Designing a minibinder against a Desulfofundulus HIRAN domain

A phenylalanine in a glycine-rich loop is the landmark of this site on the HIRAN domain-containing protein from Desulfofundulus. The designs described here are versions of a helical minibinder of 80 residues. Every structure is a prediction, and every verdict on binding comes from scoring those predicted interfaces, with nothing measured.

Target sequence: MLDRSLVFTLANRLCRLGVPRPDALRRAWRMIKQKRFATRVAGVTFGRRQEALARLVKYPAGAVRFRLAREPNGFDPNAVAVYAEVAGKGRYKIGYLPRGAAALFSAVLDREGTAVRVAEGRVTGGRYAGWNRGLNLVLELAGCADVREAA

Starting binder sequence: MNEIKKIFKKYGIDDPRMIYPEFMRSAKLDGADKAIKESVFSVKYLLSKDEKYKNDPEKLKKELKKFKKELKKAFKKLKA

Predicted complex (target, then binder):
Amino acid sequence: MLDRSLVFTLANRLCRLGVPRPDALRRAWRMIKQKRFATRVAGVTFGRRQEALARLVKYPAGAVRFRLAREPNGFDPNAVAVYAEVAGKGRYKIGYLPRGAAALFSAVLDREGTAVRVAEGRVTGGRYAGWNRGLNLVLELAGCADVREAA
Amino acid sequence: MNEIKKIFKKYGIDDPRMIYPEFMRSAKLDGADKAIKESVFSVKYLLSKDEKYKNDPEKLKKELKKFKKELKKAFKKLKA
């Protein structure tokens, strides 16, 4: 069970981003109770990421896996990069969790006994000419034993 | 609005508020030349799908050169 200590850690992270404390506490509690969290991926138009997304939609179900990796730096100590992995090939950075999500999920990723699994990843857009593709993820919170085999 | 963000928006880079920190991070960690090169790949992909450019490689090349010059100039003005 995720505990009250984590809730306060998450709320404090949101407060540092300017979220008023009552809202920060509500959002932190909601995250812990729901255990599933939908988020978009930011930065998907940079570099060759649009080409990568267009290629990903062509792989069969189950061939593509998405992973989170901590990438702290001087611009965002909470940064969490998002990678796509294709079976039998390499991995490629698609972007980052948005700043608010990064503040929350970096805390979970750094905490012993908790983990984040990417339960779902869906490439969006591209239905109309000239429209960019995106990536939507569903992230799941879990205890350490539950996520040992997650990837 | 930051001049680099305006340039990204002008050329169709999605989420310029999210891309500007990533550009600056790349410029700091990997060097300005690499960060600018990655931005050019972004714009090349976006413009290559545009009716004005998709069948005119010389026009595309000229516009990318213009973007690169604009971005380099804006980056130099931001350096302290």
């Amino acid at each position: 069970m995720l505990d009250r200590s984590l809730v306060f850690t998450l709320a404090n992270r949101l407060c540092r981003l300017g979220v008023p404390r009552p809202d920060a506490l509500r959002r932190a509690w909601r995250m812990i109770k729901q255990k599933r969290f939908a988020t978009r991926v930011a930065g998907v138009t940079f570099g060759r990421r649009q080409e990568a997304l267009a290629r990903l939609v062509k792989y069969p179900a189950g061939a593509v896996r998405f992973r989170l990796a901590r990438e702290p730096n001087g611009f965002d100590p909470n940064a969490v990069a998002v990678y796509a992995e294709v079976a039998g090939k390499g991995r490629y950075k698609i972007g980052y969790l948005p700043r608010g999500a990064a503040a929350l999920f970096s805390a979970v990723l750094d905490r012993e006994g908790t983990a984040v699994r990417v339960a779902e990843g869906r490439v969006t857009g591209g239905r109309y000419a000239g429209w960019n593709r995106g990536l939507n993820l569903v992230l799941e919170l879990a205890g350490c034993a539950d996520v040992r085999e997650a990837a | 609005m930051n001049e680099i963000k305006k340039i990204f928006k002008k050329y169709g880079i999605d989420d310029p508020r999210m891309i500007y920190p990533e550009f600056m991070r790349s410029a700091k960690l990997d060097g300005a030349d690499k960060a600018i090169k990655e931005s050019v790949f972004s714009v090349k992909y976006l413009l290559s799908k545009d009716e004005k450019y998709k069948n005119d490689p010389e026009k595309l090349k000229k516009e990318l050169k213009k973007f690169k010059k604009e971005l380099k100039k804006a980056f130099k003005k931001l350096k302290a």

That landmark is the target's Phe46, which lies between Thr45 and Gly47. The target's Arg48, Arg49 and Gln50 follow it, and Asn73, Phe75 and Tyr96 form a neighboring patch. The binder meets this surface with its second and third helices. All mutations are in the binder, and each variant is made from and compared with the current lead, initially the starting design.

The first variant carries A35V, at a third-helix alanine that only grazes the target's Phe46. Predicted affinity is lower. The model cannot place this variant reliably, so there are no new contacts to read. Valine's branched side chain may fit the helix less well than alanine does.

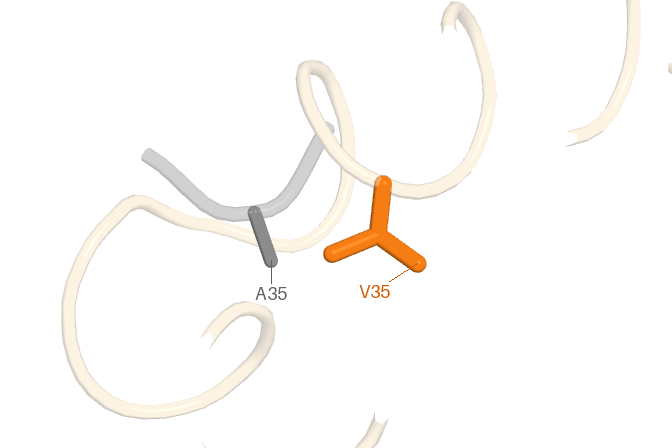
A35V, with no target residue near enough to draw; close-ups show the old side chain in gray, the new one in orange and target residues in blue. Dashes in these pictures mark polar contacts in a single prediction; the discussion ignores those that don't recur across predictions.

Y45M replaces a tyrosine farther along the third helix, which rests against the target's Gln50 and Glu51. The modelled interaction gets weaker, and no dependable pose emerges. A flexible methionine may be a poor substitute for a flat, polar-tipped ring beside these residues.

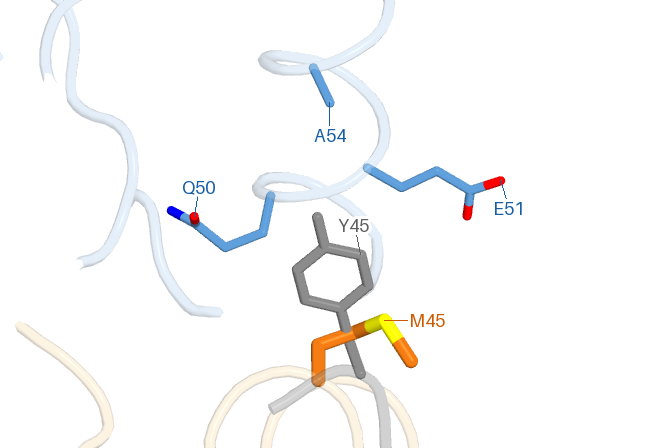
Y45M beside the target's Gln50, Glu51 and Ala54.

Y45S swaps the same tyrosine, with its contacts to Gln50 and Glu51, for a small polar residue. This too is a predicted loss, with the binder's position left uncertain. Serine keeps a hydroxyl but probably lacks the reach to use it as tyrosine could.

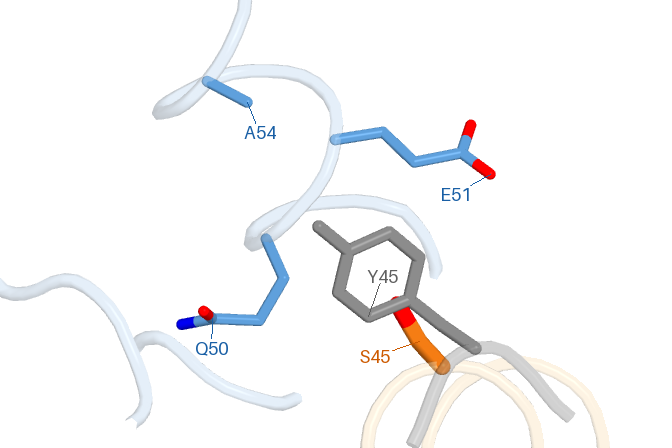
Y45S with the target's Gln50, Glu51 and Ala54.

D14Y and E22D come together. The binder's Asp14 lies in a loop without steady target contact, while Glu22, in the second helix, lies against the target's Phe46 and Tyr96 and forms a salt bridge with Arg49. Predicted affinity drops, and the docking becomes unreliable. Aspartate has the same charge but is a carbon shorter, so it may not reach the arginine, although an effect of D14Y cannot be excluded.

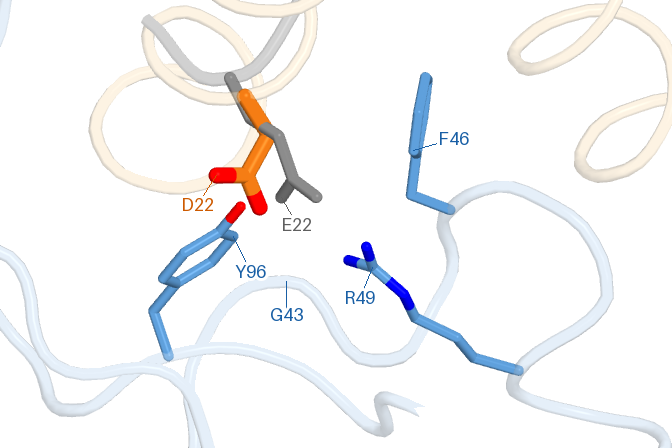
E22D laid onto the earlier design's pose, near the target's Gly43, Phe46, Arg49 and Tyr96.

F41L changes a third-helix phenylalanine that covers the target's Gly47 and Arg48. The result is a predicted loss, with no well-defined complex. Leucine is also hydrophobic, which suggests that shape matters on this stretch of loop.

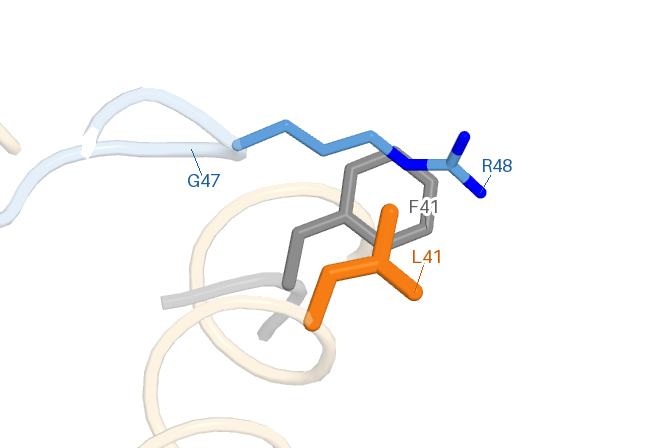
F41L next to the target's Gly47 and Arg48.

The next variant pairs E38P with S42E in the third helix. The binder's Glu38 touches the target's Phe46 and makes a backbone-to-backbone hydrogen bond with Gly47. Ser42 also touches Phe46 and hydrogen-bonds to the backbone of Thr45 and Gly47. The modelled interaction weakens, and the pose is in doubt. Either mutation could be responsible: proline has no amide hydrogen and distorts helices, while glutamate is large and charged for a spot so near the target's backbone.

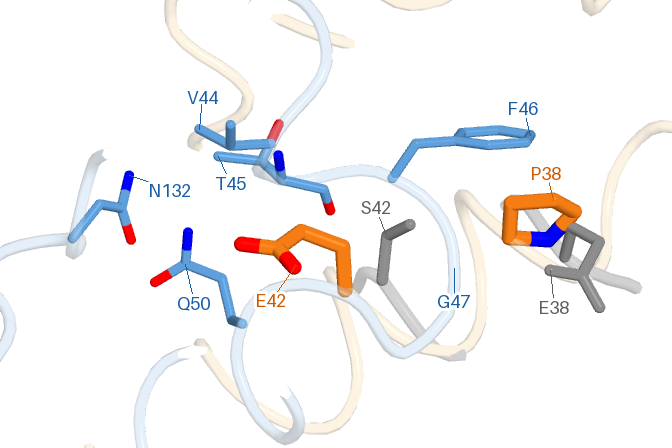
S42E and E38P on the earlier design's pose, with the target's Val44, Thr45, Phe46, Gly47, Gln50 and Asn132.

F41S removes the ring from over the target's Gly47 and Arg48, and is accompanied by E63R, at a fourth-helix position with no steady target contact. Predicted affinity is lower, and the model settles on no clear arrangement. Lost packing at position 41 is the likelier cause, but the charge reversal is not tested separately.

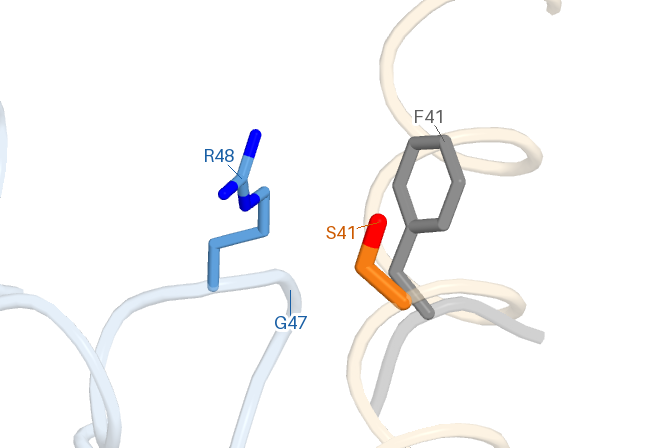
F41S alongside the target's Gly47 and Arg48.

P21R replaces a second-helix proline that just brushes the target's Phe75. It brings a large predicted gain, and this variant becomes the current lead. The new arginine forms a salt bridge with the target's Asp76, despite lying near the like-charged Arg99. The binder's Met18 and Glu22 now meet the target's Gly43, while Met18 leaves Ala42 and the binder's Arg25 loses its hydrogen bond to Tyr96. The salt bridge may help, and removing proline may also let the helix seat better.

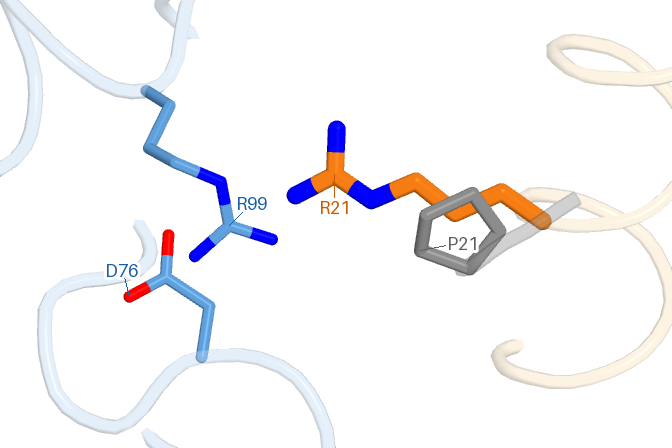
P21R with the target's Asp76 and Arg99.

L29K and S42V are tried together. In the current lead, Leu29 leans on the target's Glu71 and Ser42 hydrogen-bonds to the backbone of Thr45 and Gly47. Predicted affinity falls sharply, and no trustworthy pose remains. Valine lacks the hydroxyl that can make such bonds, a plausible explanation, though the lysine may contribute as well.

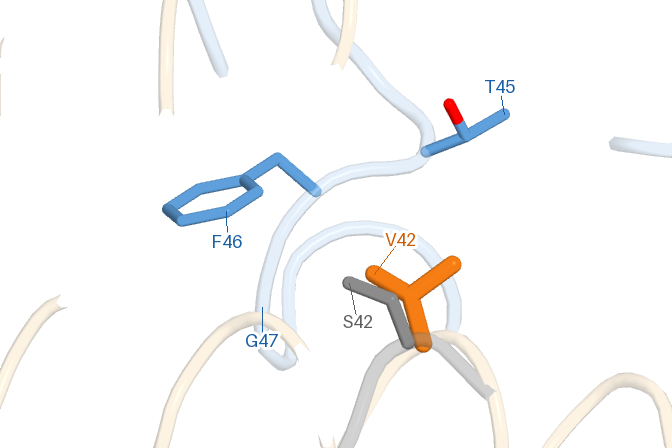
S42V laid onto the earlier design's pose, by the target's Thr45, Phe46 and Gly47.

S26N and K28A both fall in the second helix, where Ser26 sits against the target's Phe46 and Lys28 skims Gly74. The modelled interaction gets much weaker. Asn26 still meets Phe46, Ala28 lightly touches Phe75, and the binder's Met18 loses contact with Gly43. These modest shifts do not explain so large a loss, and neither mutation can be singled out.

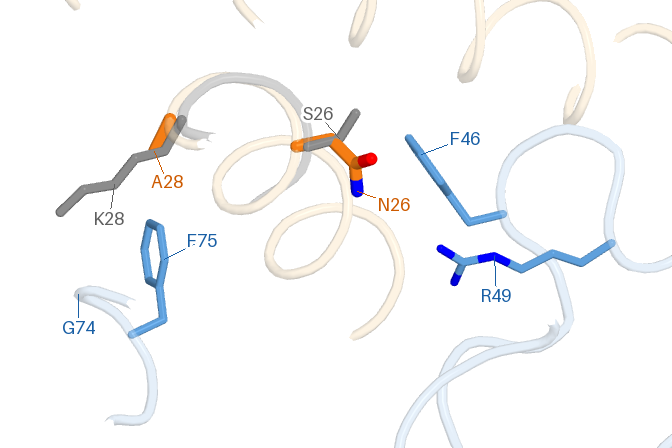
S26N and K28A among the target's Phe46, Arg49, Gly74 and Phe75.

Another variant combines I19M, at an isoleucine resting on the target's Phe46, with Y45N, at the tyrosine against Gln50 and Glu51. Predicted affinity is higher, and both mutations are carried forward. Met19 spans the target's Thr45 and Phe46, Asn45 keeps only a faint contact with Gln50, and the binder's Tyr20 now reaches Phe75. Methionine's extra reach is a plausible source of the gain, given that the earlier replacements of Tyr45 fared worse, but the two effects are not separated.

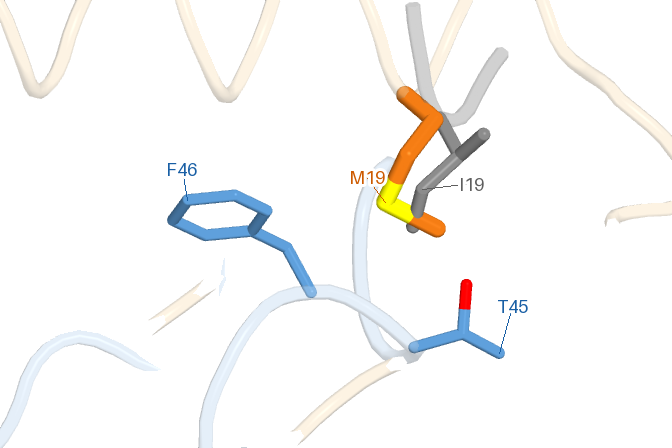
I19M against the target's Thr45 and Phe46.

M19G strips away the side chain that now lies across the target's Thr45 and Phe46. The predicted loss is large, and the binder has no reliable placement. Glycine offers no side chain to pack and tends to loosen a helix, and both probably count here.

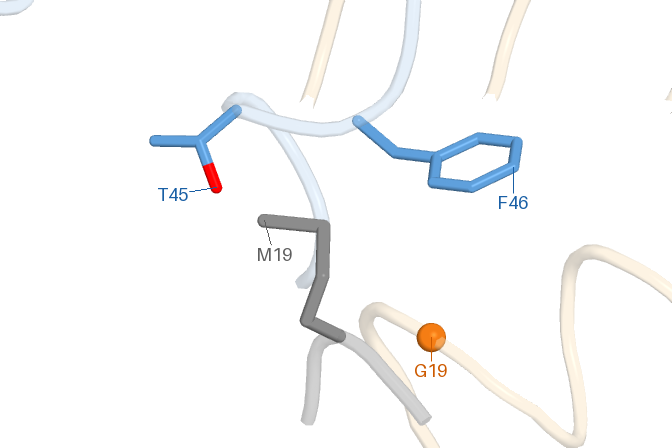
M19G facing the target's Thr45 and Phe46.

F23V shrinks a second-helix phenylalanine that is in marginal contact with the target's Phe46. Predicted affinity is about the same, so the current lead keeps Phe23. The valine does lie against Phe46, suggesting that a smaller nonpolar residue can serve about as well as the ring.

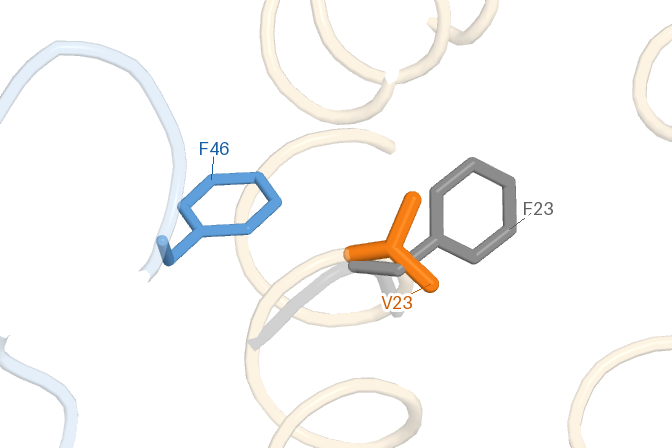
F23V near the target's Phe46.

R25S and F41Q alter both contacting helices. The binder's Arg25 lies along the target's Asn73 and Tyr96, and Phe41 still covers Gly47 and Arg48. The modelled interaction becomes far weaker, with no convincing pose. Giving up packing in two places is a likely reason, though the share due to each is unknown.

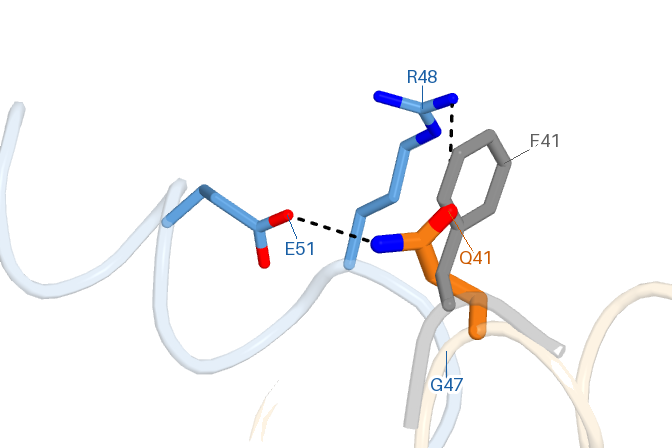
F41Q with the target's Gly47, Arg48 and Glu51.

F41I puts isoleucine in place of that phenylalanine over the target's Gly47 and Arg48. This is a predicted gain, and the variant takes over as the current lead. Ile41 touches the same residues, so the contacts alone do not account for it. Its branch close to the backbone may fit the loop better than a ring does. Leucine fared worse at this position, but in the starting design, so the comparison is imperfect.

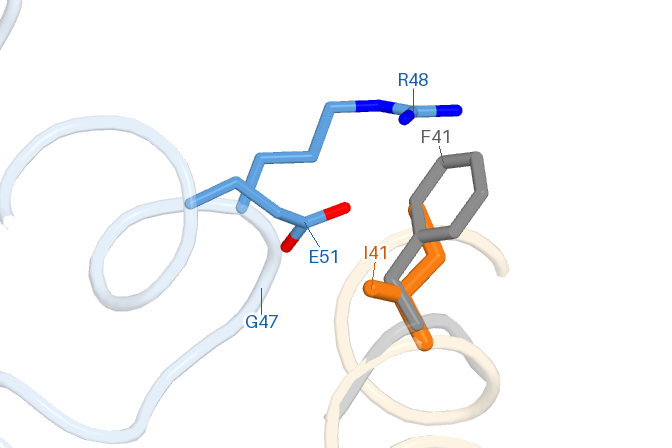
F41I beside the target's Gly47, Arg48 and Glu51.

R25I is combined with E38S. The binder's Arg25 lies along the target's Asn73 and Tyr96, while Glu38 touches Phe46 and Gly47 and hydrogen-bonds to the backbone of Gly47 and Arg48. The modelled interaction gets stronger, and both mutations join the current lead. Ile25 retains Asn73 and Tyr96 and adds Phe75. Ser38 loses the bond to Arg48 but keeps the Phe46 contact and the backbone-to-backbone bond with Gly47. A nonpolar residue may suit the aromatic patch better than arginine, although the gain belongs to the pair.

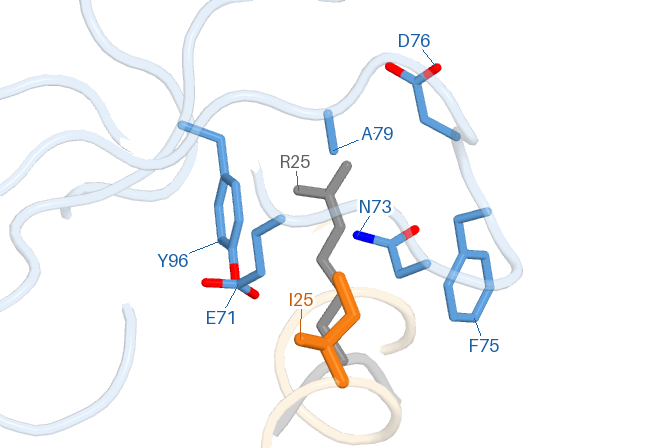
R25I amid the target's Glu71, Asn73, Phe75, Asp76, Ala79 and Tyr96.

R21Q takes the charge off Arg21, which in the current lead rests on the target's Phe75 and no longer shows its salt bridge to Asp76. Predicted affinity is essentially unchanged, and the arginine stays. Glutamine meets Phe75 in the same way, so charge appears dispensable at this stage. The earlier gain from P21R may have owed more to replacing proline with a long, helix-friendly residue.

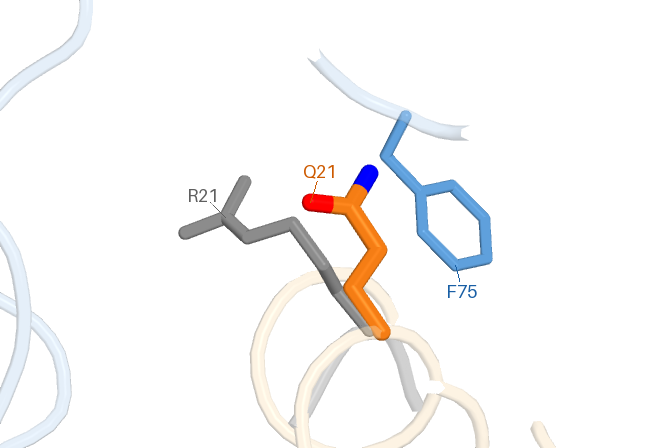
R21Q against the target's Phe75.

F23K introduces a charge where the binder's Phe23 grazes the target's Phe46. Predicted affinity is much lower, and the pose cannot be determined with confidence. Since valine is tolerated here, the trouble is probably lysine's charge in a nonpolar setting, which could disturb the binder's own packing as well as the interface.

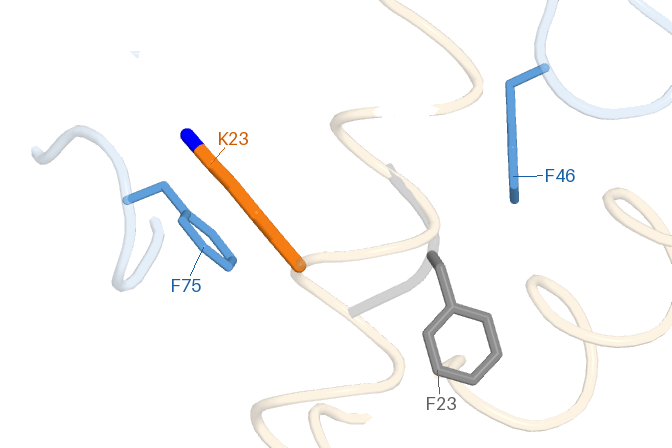
F23K on the earlier design's pose, with the target's Phe46 and Phe75.

The best design overall is the variant that introduced R25I and E38S, which also carries I19M, P21R, F41I and Y45N. Its predicted affinity is far higher than that of the starting design, and its interface is modelled with confidence.

Final binder sequence: MNEIKKIFKKYGIDDPRMMYREFMISAKLDGADKAIKSSVISVKNLLSKDEKYKNDPEKLKKELKKFKKELKKAFKKLKA

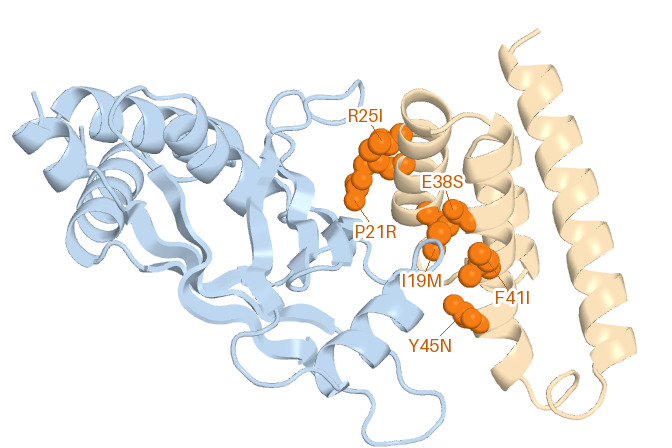
The final complex, with the target in pale blue, the binder in pale orange and side chains that differ from the start as orange spheres.

The predictions favor a binder that surrounds the target's Phe46 and follows the backbone of its loop. That means a long nonpolar side chain such as methionine at binder position 19, a nonpolar one at 23, and isoleucine at 41 over the target's Gly47 and Arg48. The binder's Ser42 and the backbone of residue 38 supply the hydrogen bonds to this loop, with serine fitting at 38. The binder's Glu22 pairs with the target's Arg49 and is worth keeping, although it was only changed alongside another mutation.

At the target's Phe75 and Tyr96 patch, the predictions favor isoleucine at binder position 25 and a long residue at 21, either arginine or glutamine. Around the edges, the binder's Met18 meets the target's Gly43, Tyr20 and Met24 meet Phe75, and Lys49 hydrogen-bonds to the Gly130 backbone and Asn132, though none of these binder residues was varied.

The models argue against glycine at binder position 19, lysine at 23 and valine at 35, and, in the starting design, against leucine at 41 and methionine or serine at 45. With less certainty, because the evidence comes from paired mutations, they also disfavor shortening Glu22, replacing Ser42, putting proline at 38 or a polar residue at 41, and combining S26N with K28A.